The target is gas vesicle synthesis protein GvpO from Clostridium, shown here as a chain that may be a single domain of it. Gas vesicles are the hollow protein shells that some microbes use to float.

Target sequence: MLMVSIINSVNKFFEEVLEEKCRILGVVKDGENWKSICEVQIDPEYTTRKGIGDMVEIYNVYLDDKQEIVGYEVVSTQRRAMENNGFI

The starting design is an antibody Fv, a heavy chain variable domain (H:) paired with a light chain variable domain (L:). Residues are numbered sequentially along each chain as shown.

Starting design: VH: EVQLVESGGGLVQPGGSLRLSCAASGFSIYLATIHWVRQAPGKGLEWIGEIDGTTLTTNVHEKFKDRFTISVDKAKNSAYLQMNSLRAEDTAVYYCTRFWFNLNTGEEVAVWGQGTLVTVSS VL: DIQLTQSPSSLSASVGDRVTITCRASESVLLNRRNRLQWYQQKPGKAPKLLIYAASKLASGVPSRFSGSGSGTDFTLTISSLQPEDFATYYCQQSVTGITFGQGTKLEIK

The predicted pose of the binder on its target:
Amino acid sequence: MLMVSIINSVNKFFEEVLEEKCRILGVVKDGENWKSICEVQIDPEYTTRKGIGDMVEIYNVYLDDKQEIVGYEVVSTQRRAMENNGFI
Amino acid sequence: EVQLVESGGGLVQPGGSLRLSCAASGFSIYLATIHWVRQAPGKGLEWIGEIDGTTLTTNVHEKFKDRFTISVDKAKNSAYLQMNSLRAEDTAVYYCTRFWFNLNTGEEVAVWGQGTLVTVSS
Amino acid sequence: DIQLTQSPSSLSASVGDRVTITCRASESVLLNRRNRLQWYQQKPGKAPKLLIYAASKLASGVPSRFSGSGSGTDFTLTISSLQPEDFATYYCQQSVTGITFGQGTKLEIK
Repeated sequence: MLMVSIINSVNKFFEEVLEEKCRILGVVKDGENWKSICEVQIDPEYTTRKGIGDMVEIYNVYLDDKQEIVGYEVVSTQRRAMENNGFI
Repeated sequence: EVQLVESGGGLVQPGGSLRLSCAASGFSIYLATIHWVRQAPGKGLEWIGEIDGTTLTTNVHEKFKDRFTISVDKAKNSAYLQMNSLRAEDTAVYYCTRFWFNLNTGEEVAVWGQGTLVTVSS
Repeated sequence: DIQLTQSPSSLSASVGDRVTITCRASESVLLNRRNRLQWYQQKPGKAPKLLIYAASKLASGVPSRFSGSGSGTDFTLTISSLQPEDFATYYCQQSVTGITFGQGTKLEIK
């Protein structure tokens, strides 16, 4: 129930505000707040032009104790999450 | 209040090592990405690398990868820059910083520390 | 690495002047429909302060005389009516892969 609410809020945020589809890699609790780790596919036209493989941009999305999104940061550009980056 | 405070700078001889600290307050470093940036006297800003405090994934610029390492300590709410094999050209003010987008204000926020000076000299 | 080249490297101007600083990227910083380009102001002895993000959006507390424009590889920071407190060095910065700063533009007030 609570985890479903977080997932729905994050997906809605990406679709409505960033106009991107995301893949949620994990959700981490900090006290009463939450952080969701998300990936967004880098435009295939860009990666083809650069001759680089399938790449993603990693986002940290922050939620408050009411599961409302309060902010985000762009972490990095990486190869799609086959590197076994940890998350909970 | 959100703050970053750098420390650990000083005078070191060429070939020496130094560890800089970046103490965070007002937020959990475990939930943030911290960047290190340096500025040589009279010169521009140069990005060194970053660490995601949650995953501990680092991204260090190729120029520094073999000499500099970035880490975090959750218990101390701090990030670190370990610098080895220091050279005269590493003389600079070193900053830690966090960038994030605040949806409540609709604005990108950049938090910078005050900087700590490293001098590499014989 | 994406290289950022600013022009000019330095300039002098009078209070009230319109000032334009350009930043050219070695490759496009337009990624997923957003320009990953920021402008910073740095005064001597101080940490940089964010002025503009996403090429054209004004950061909180930044006077409206500052504006940014451009897309892809060519970007401009404009100060519409220069004030004495605008004496500083200005940097553009990209965040597509890693982070790169321009070499800086030193603005001296007359």

The structures are computed models, and each change in binding reflects how a structure prediction model rates that variant's interface; nothing here has been measured, and whether any of these designs binds is unknown.

In the model, the heavy chain lies along the target's strands. In CDR-H1, H:Leu31 packs on Asp30 and Lys35, and H:Thr33 hydrogen-bonds to Glu73. In CDR-H2, H:Asp52 forms a salt bridge with Lys35. CDR-H3 runs beside the strand at Val70 to Glu73: H:Phe101 and H:Leu103 pair backbone to backbone with Tyr72 and Val70, and H:Leu103 also packs on Phe13, Ile69, Val70 and Gly71. The light chain covers a more polar patch, mostly through CDR-L1. L:Asn32 reaches Glu20, L:Arg34 hydrogen-bonds to Tyr59, and L:Arg36 forms a salt bridge with Glu57. This design is the first reference.

## Design 1: H:L31N + L:L31F

Two leucines change, one in each chain. H:Leu31, in CDR-H1, packs on Asp30 and Lys35, and its backbone hydrogen-bonds to Tyr62. L:Leu31, in CDR-L1, packs on Ile42 and Tyr46.

The pair is predicted to be damaging, so the reference stays as it was. The model does not place either new side chain with confidence. Asparagine is smaller than leucine and may pack less well at H:31, but the two mutations were made together and their effects cannot be separated.

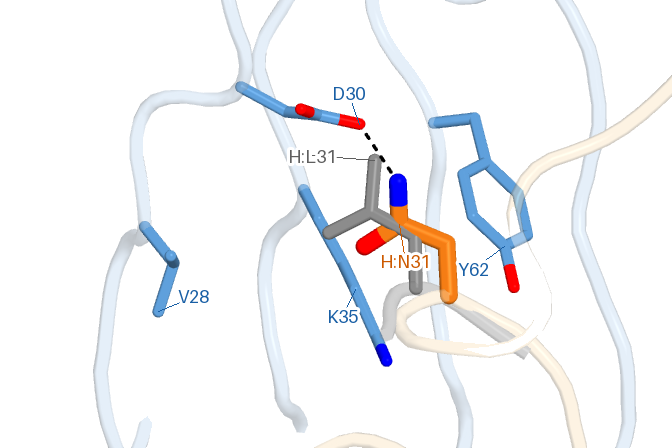
Close-up of H:L31N near the target's Val28, Asp30, Lys35 and Tyr62, with the old side chain in gray, the new one in orange and the target in blue. Here and below, any dashes link polar atoms that lie close in one sampled model; the discussion ignores those that don't recur across predictions.

## Design 2: H:L103V + L:N32L

H:Leu103, in CDR-H3, has the nonpolar packing and backbone pairing described above. L:Asn32, in CDR-L1, packs on Glu20, hydrogen-bonds to it, and also hydrogen-bonds to the backbone of Gln41 and Asp43.

Computed binding goes up, and this design becomes the reference. H:Val103 keeps the backbone pairing with Val70 and the packing on Phe13, Val70 and Gly71, but not on Ile69. L:Leu32 gives up the hydrogen bonds and packs on Glu20, Val40 and Glu57. Nonpolar contact with Val40 may repay the lost polar contacts, though the gain belongs to the pair.

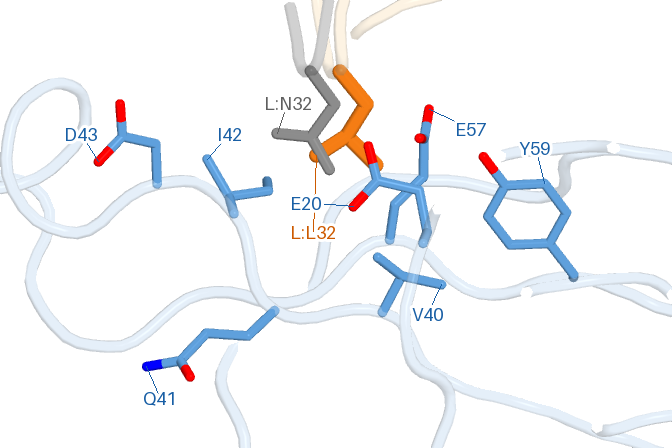
Close-up of L:N32L with the target's Glu20, Val40, Gln41, Ile42, Asp43, Glu57 and Tyr59.

## Design 3: H:F101Y + L:L30V

H:Phe101, in CDR-H3, packs on Tyr72 and pairs with its backbone. L:Leu30, in CDR-L1, has no lasting contact with the target.

The change is predicted to be tolerated, with binding about level, and the reference is kept. H:Tyr101 repeats both contacts with Tyr72, and L:Val30 still meets nothing steadily. Tyrosine preserves the aromatic ring, which probably explains why the packing survives.

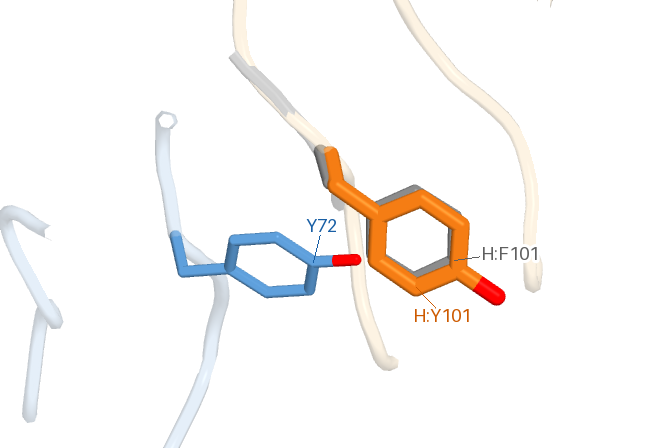
Close-up of H:F101Y beside the target's Tyr72.

## Design 4: H:S28L + L:R34N

In the reference, H:Ser28, near CDR-H1, hydrogen-bonds to Asp30. L:Arg34, in CDR-L1, hydrogen-bonds to Tyr59.

Binding is predicted to diminish greatly, and the reference does not change. Neither replacement settles into a pose that can be trusted. Leucine's side chain cannot hydrogen-bond, and asparagine is shorter than arginine and uncharged, so both polar contacts are probably weakened or lost. Which loss matters more is not resolved.

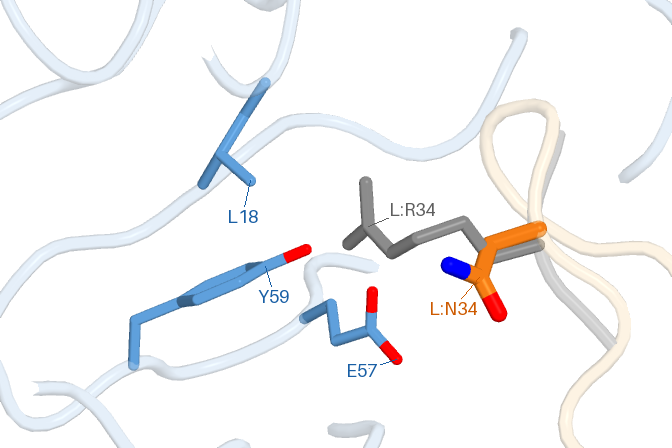
Close-up of L:R34N with the target's Leu18, Glu57 and Tyr59.

## Design 5: L:S28N

This single mutation is in CDR-L1, where L:Ser28 only grazes Tyr46 at the edge of the interface.

It is predicted to be harmless, with no real change in binding, and the reference carries on. L:Asn28 has the same marginal contact with Tyr46. One small polar residue replaces another where little touches the target, so a neutral result is unsurprising.

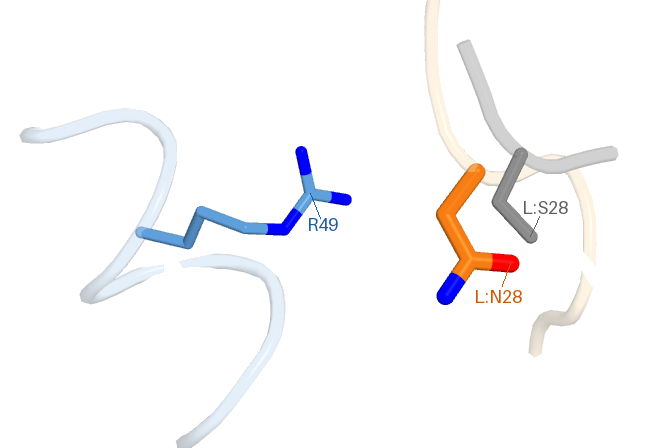
Close-up of L:S28N near the target's Arg49.

## Design 6: H:T54W + H:T55S

Both mutations are in CDR-H2. H:Thr54 packs on Val28 and Lys35 and hydrogen-bonds to Lys35, while H:Thr55 packs on Phe87.

The pair is predicted to be harmful, and the reference stands. The modelled positions of the new residues are too uncertain to interpret. Tryptophan is much larger than threonine and may not fit where threonine did, but the serine change could also contribute.

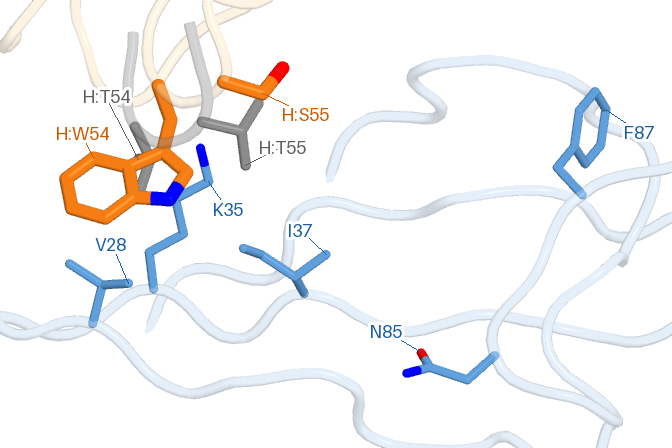
Close-up of H:T54W + H:T55S with the target's Val28, Lys35, Ile37, Asn85 and Phe87.

## Design 7: H:F101L + L:L32W

H:Phe101 still packs on Tyr72 and pairs with its backbone. L:Leu32, which came in with Design 2, packs on Glu20, Val40 and Glu57.

Computed binding goes down sharply, so neither mutation is kept. The model gives no reliable placement for either residue. Leucine lacks the aromatic ring that packs on Tyr72, and tryptophan may be too bulky for the light-chain site; the design cannot say which change does the harm.

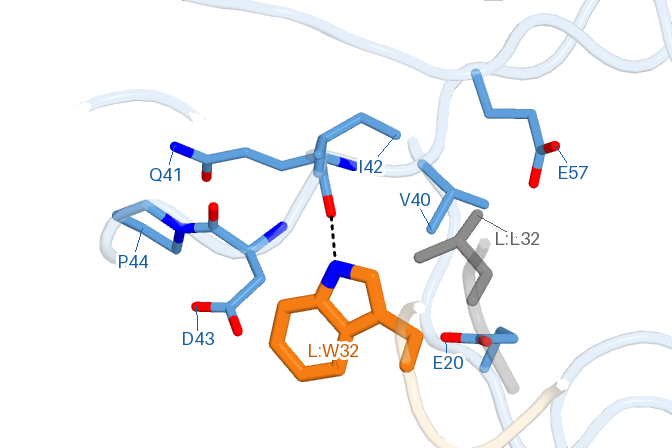
Close-up of L:L32W with the target's Glu20, Val40, Gln41, Ile42, Asp43, Pro44 and Glu57.

## Design 8: H:R98Y + H:F99E

These neighbors open the tip of CDR-H3. In the reference, H:Arg98 makes only light contact with Tyr62 and Glu73, and H:Phe99 only brushes Glu73.

The double mutation is predicted to diminish binding, and the reference remains in place. No dependable contacts can be read for the new pair. Charge offers a likely reason: a positive side chain disappears and a negative one appears, both near the acidic Glu73.

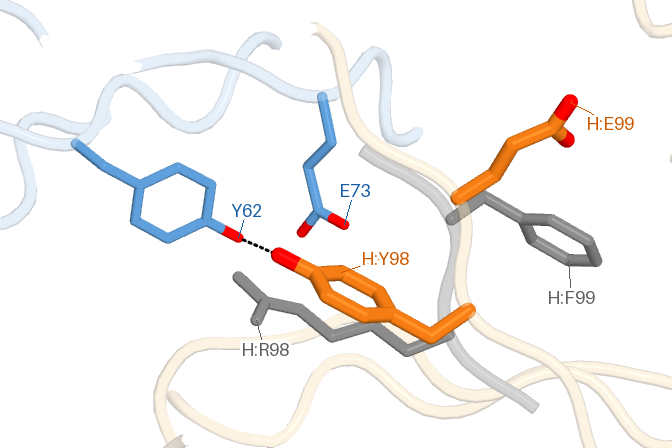
Close-up of H:R98Y + H:F99E with the target's Tyr62 and Glu73.

## Design 9: H:L31H + H:V103R

H:Leu31 packs on Asp30, Lys35 and Tyr62, with its backbone hydrogen-bonded to Tyr62. H:Val103, carried from Design 2, packs on Phe13, Val70 and Gly71 and pairs with the backbone of Val70.

Predicted binding barely moves: the pair is tolerated, but the reference is not replaced. H:His31 packs on Asn33 and Tyr62 without the earlier backbone hydrogen bond. H:Arg103 keeps its backbone pairing and packs on Phe13, Ile69 and Val70. The nonpolar part of arginine's long side chain may stand in for valine there.

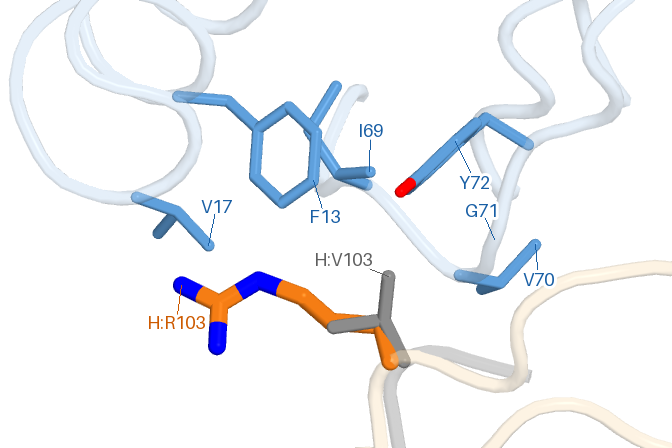
Close-up of H:V103R with the target's Phe13, Val17, Ile69, Val70, Gly71 and Tyr72.

## Design 10: H:F101Y + H:T105L

H:F101Y returns, now with a different partner. H:Phe101 has its usual packing and backbone pairing with Tyr72, while H:Thr105, further along CDR-H3, has no steady contact with the target.

This combination is predicted to be advantageous and becomes the reference. Yet the listed contacts hardly differ: H:Tyr101 keeps both interactions with Tyr72, and H:Leu105 still does not touch the target steadily. The contacts therefore do not explain the gain. H:F101Y was neutral alongside L:L30V, so H:T105L may matter, but it has not been tested alone.

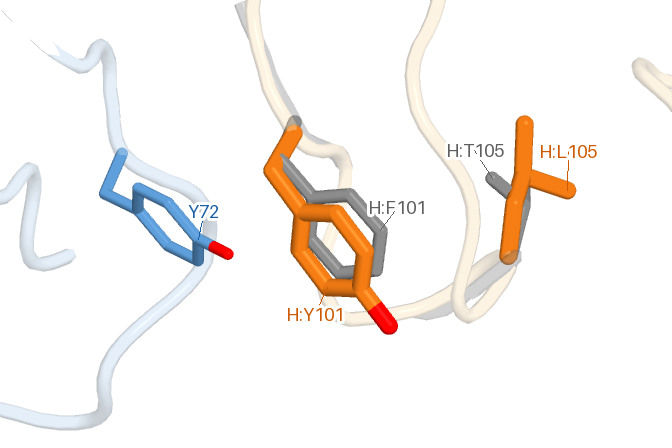
Close-up of H:F101Y + H:T105L beside the target's Tyr72.

## Design 11: H:D52E

H:Asp52, in CDR-H2, forms a salt bridge with Lys35 and hydrogen-bonds to Asn60. The mutation lengthens the side chain slightly and keeps its negative charge.

It is predicted to boost binding by a large margin, and it joins the reference. H:Glu52 keeps both polar contacts and adds packing on Val75. Nearby, the backbone of H:Leu31 gains a hydrogen bond to Lys35 and H:Arg98 gains one to Tyr62, while H:Ser28 and H:Tyr30 lose their contacts with Asp30, and H:Leu31 its packing on Tyr62. The longer acid probably reaches Val75 without giving up Lys35.

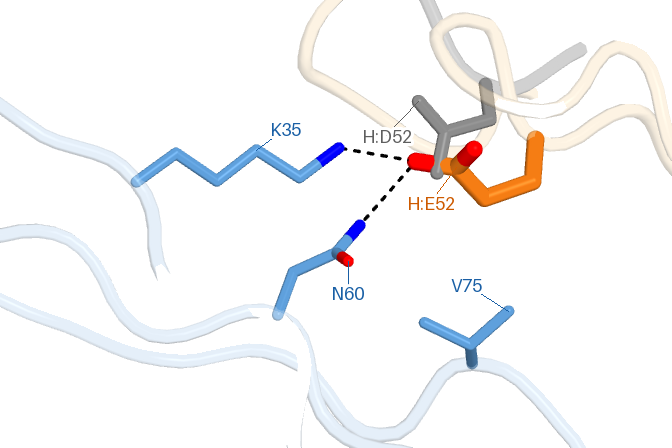
Close-up of H:D52E with the target's Lys35, Asn60 and Val75.

## Design 12: L:L32V

L:Leu32 now packs on Glu20, Val40, Ile42 and Glu57. Valine is also nonpolar, but smaller.

Computed binding falls steeply, and leucine stays in the reference. L:Val32 still packs on Glu20, Ile42 and Glu57 but no longer on Val40. The smaller side chain probably fills this site less well. Since nothing else was mutated, the predicted loss can be assigned to this position.

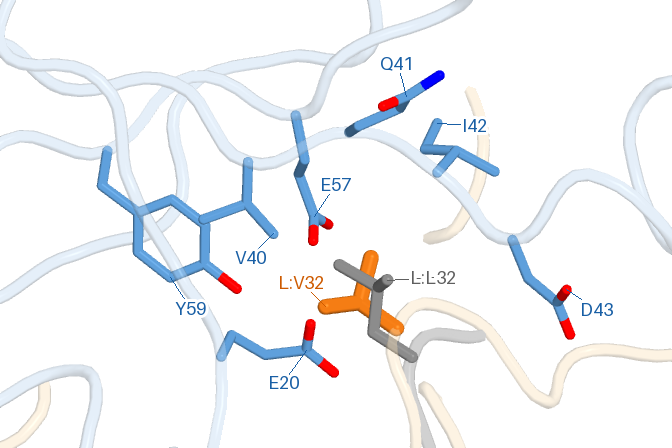
Close-up of L:L32V with the target's Glu20, Val40, Gln41, Ile42, Asp43, Glu57 and Tyr59.

## Design 13: H:F99L + L:R33G

H:Phe99 makes only slight contact with Glu73. L:Arg33, in CDR-L1, hydrogen-bonds to the backbone of Glu19 and forms a salt bridge with Glu20.

The pair is predicted to be damaging, and the reference is unchanged. H:Leu99 still just grazes Glu73, whereas L:Gly33 has no steady contact at all. H:Trp100 now packs on Gly71, but H:Glu52 lies close to the like-charged Glu73. Losing arginine's charge beside Glu20 is a plausible cause, though H:F99L may share in it.

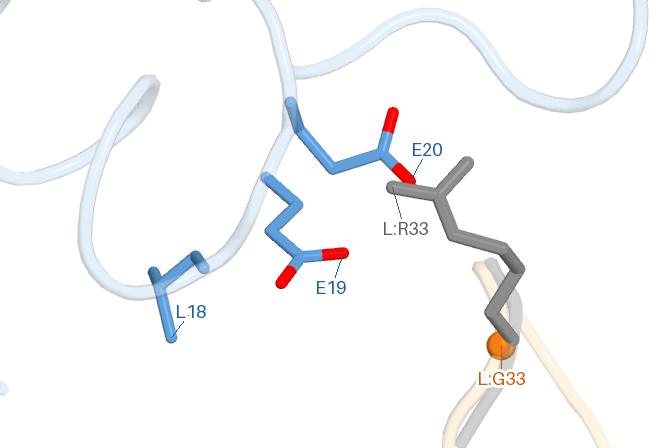
Close-up of L:R33G with the target's Leu18, Glu19 and Glu20.

## Design 14: H:F99A + L:E27Q

H:Phe99 is changed again, this time to a much smaller residue. L:Glu27, in CDR-L1, has no steady contact in the reference, although it formed a salt bridge with Lys50 in the starting design.

Predicted binding goes down, so both original residues stay. H:Ala99 touches Glu73 as lightly as phenylalanine did, L:Gln27 has no steady contact, and L:Arg33 even gains a salt bridge with Glu19. These contacts do not account for the loss.

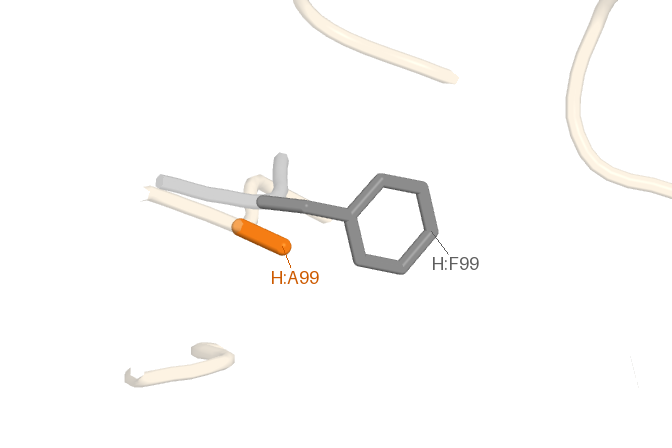
Close-up of H:F99A, where no target residue is close enough to be drawn.

## Design 15: H:F99L + H:N102H

Both mutations are in CDR-H3. H:Phe99 grazes Glu73, and H:Asn102 has a similarly slight contact with Val70.

The result is predicted to be harmful, and the reference holds. The replacements touch the same target residues just as lightly. H:Trp100 gains packing on Gly71, and L:Arg33 gains a salt bridge with Glu19, so here too the contacts leave the loss unexplained.

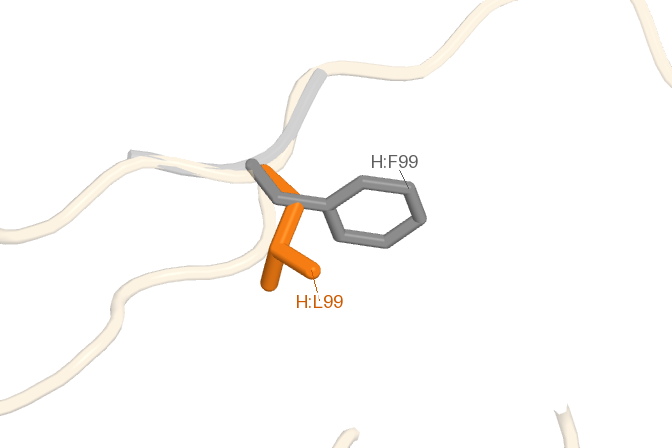
Close-up of H:F99L, where no target residue is close enough to be drawn.

## Design 16: H:T54Y

H:Thr54, in CDR-H2, hydrogen-bonds to Lys35. Here it alone is replaced, by a large aromatic residue that also carries a hydroxyl.

This is predicted to diminish binding, and threonine is retained. H:Tyr54 packs on Val28 and Ile37 but loses the hydrogen bond to Lys35. H:Ser28 regains its hydrogen bond to Asp30, and the backbone hydrogen bond to Lys35 passes from H:Leu31 to H:Tyr30. The added packing apparently does not make up for the lost polar contact.

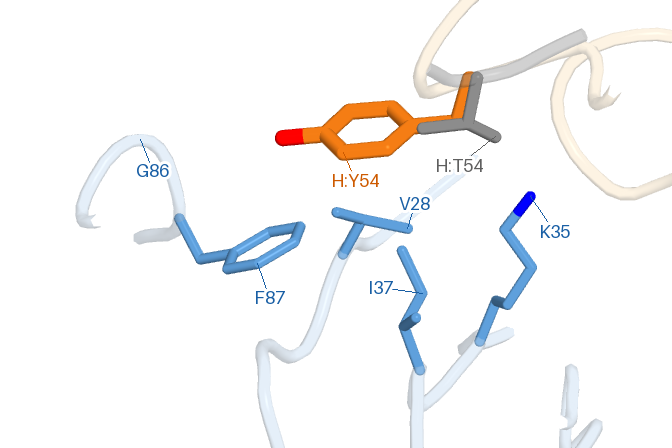
Close-up of H:T54Y with the target's Val28, Lys35, Ile37, Gly86 and Phe87.

## Design 17: H:L31G + H:T33V

Both mutations are in CDR-H1. H:Leu31 packs on Asp30 and Lys35, and its backbone hydrogen-bonds to Lys35 and Tyr62. H:Thr33 makes two hydrogen bonds to Glu73, one of them from its backbone.

Computed binding drops, and the reference is not replaced. H:Gly31 keeps only backbone hydrogen bonds, to Asn60 and Tyr62. H:Val33 keeps its backbone hydrogen bond and packs on Glu73 and Val75. Elsewhere, H:Ser28 hydrogen-bonds to Asp30, H:Thr54 packs on Lys35 and H:Trp100 packs on Glu73. The likely cost is leucine's packing, threonine's second hydrogen bond, or both.

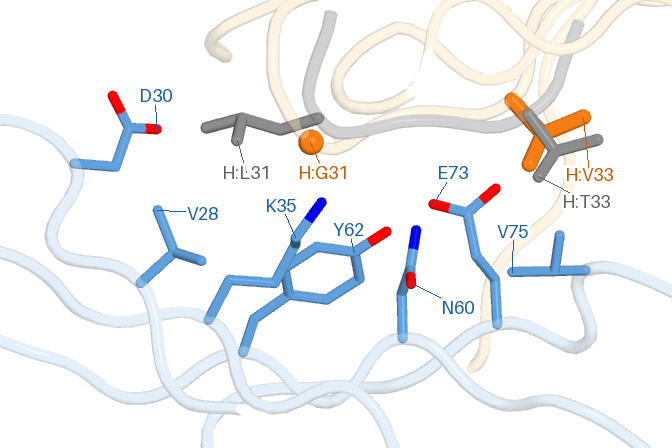
Close-up of H:L31G + H:T33V with the target's Val28, Asp30, Lys35, Asn60, Tyr62, Glu73 and Val75.

## The best design

The overall best is Design 11, predicted to bind far better than the starting design. It carries H:D52E, H:F101Y, H:L103V, H:T105L and L:N32L.

Final design: VH: EVQLVESGGGLVQPGGSLRLSCAASGFSIYLATIHWVRQAPGKGLEWIGEIEGTTLTTNVHEKFKDRFTISVDKAKNSAYLQMNSLRAEDTAVYYCTRFWYNVNLGEEVAVWGQGTLVTVSS VL: DIQLTQSPSSLSASVGDRVTITCRASESVLLLRRNRLQWYQQKPGKAPKLLIYAASKLASGVPSRFSGSGSGTDFTLTISSLQPEDFATYYCQQSVTGITFGQGTKLEIK

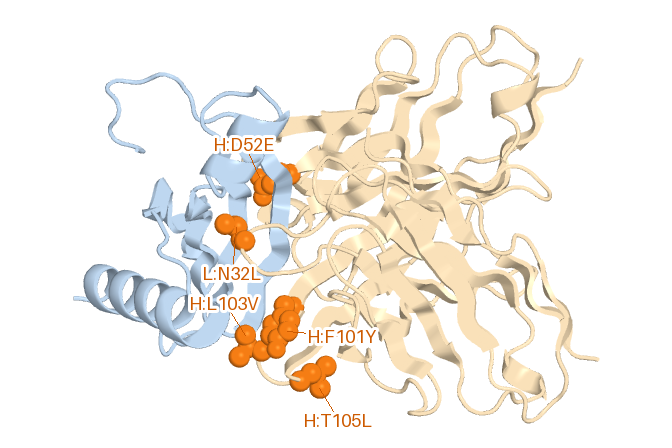
The whole final complex, with the target in pale blue, the binder in pale orange and the side chains that differ from the start as orange spheres.

## What this target wants from a binder

The clearest lessons come from mutations made alone. At H:52, facing Lys35, the predictions favor an acid, and glutamate over the shorter aspartate. At L:32, beside Val40 and Glu20, they favor leucine over valine; asparagine and tryptophan also look less suitable, but only in paired changes. At H:54, they favor a small polar threonine that can hydrogen-bond to Lys35 over tyrosine, and the tryptophan pair agrees.

Other positions call for more caution. Along the Val70 to Tyr72 strand, the modelled backbone pairing of H:101 and H:103 recurs. An aromatic residue suits H:101, while H:103 accepts valine and, in one neutral pair, arginine. At H:31, leucine is the safest choice: histidine was tolerated in a pair, while pairs with asparagine or glycine fared worse. H:Phe99 is best kept, since every pair that replaced it lost predicted binding, for reasons the contacts do not show.

The target's acidic residues, Glu19, Glu20, Glu57 and Glu73, sit opposite arginines at L:33, L:36 and H:98, and L:Arg34 adds a hydrogen bond to Tyr59. The predictions favor keeping these arginines, although L:Arg36 was never varied and the others changed only in pairs. What they advise against is removing positive charge near those acids, placing bulky aromatics at H:54, and trimming the leucine at L:32.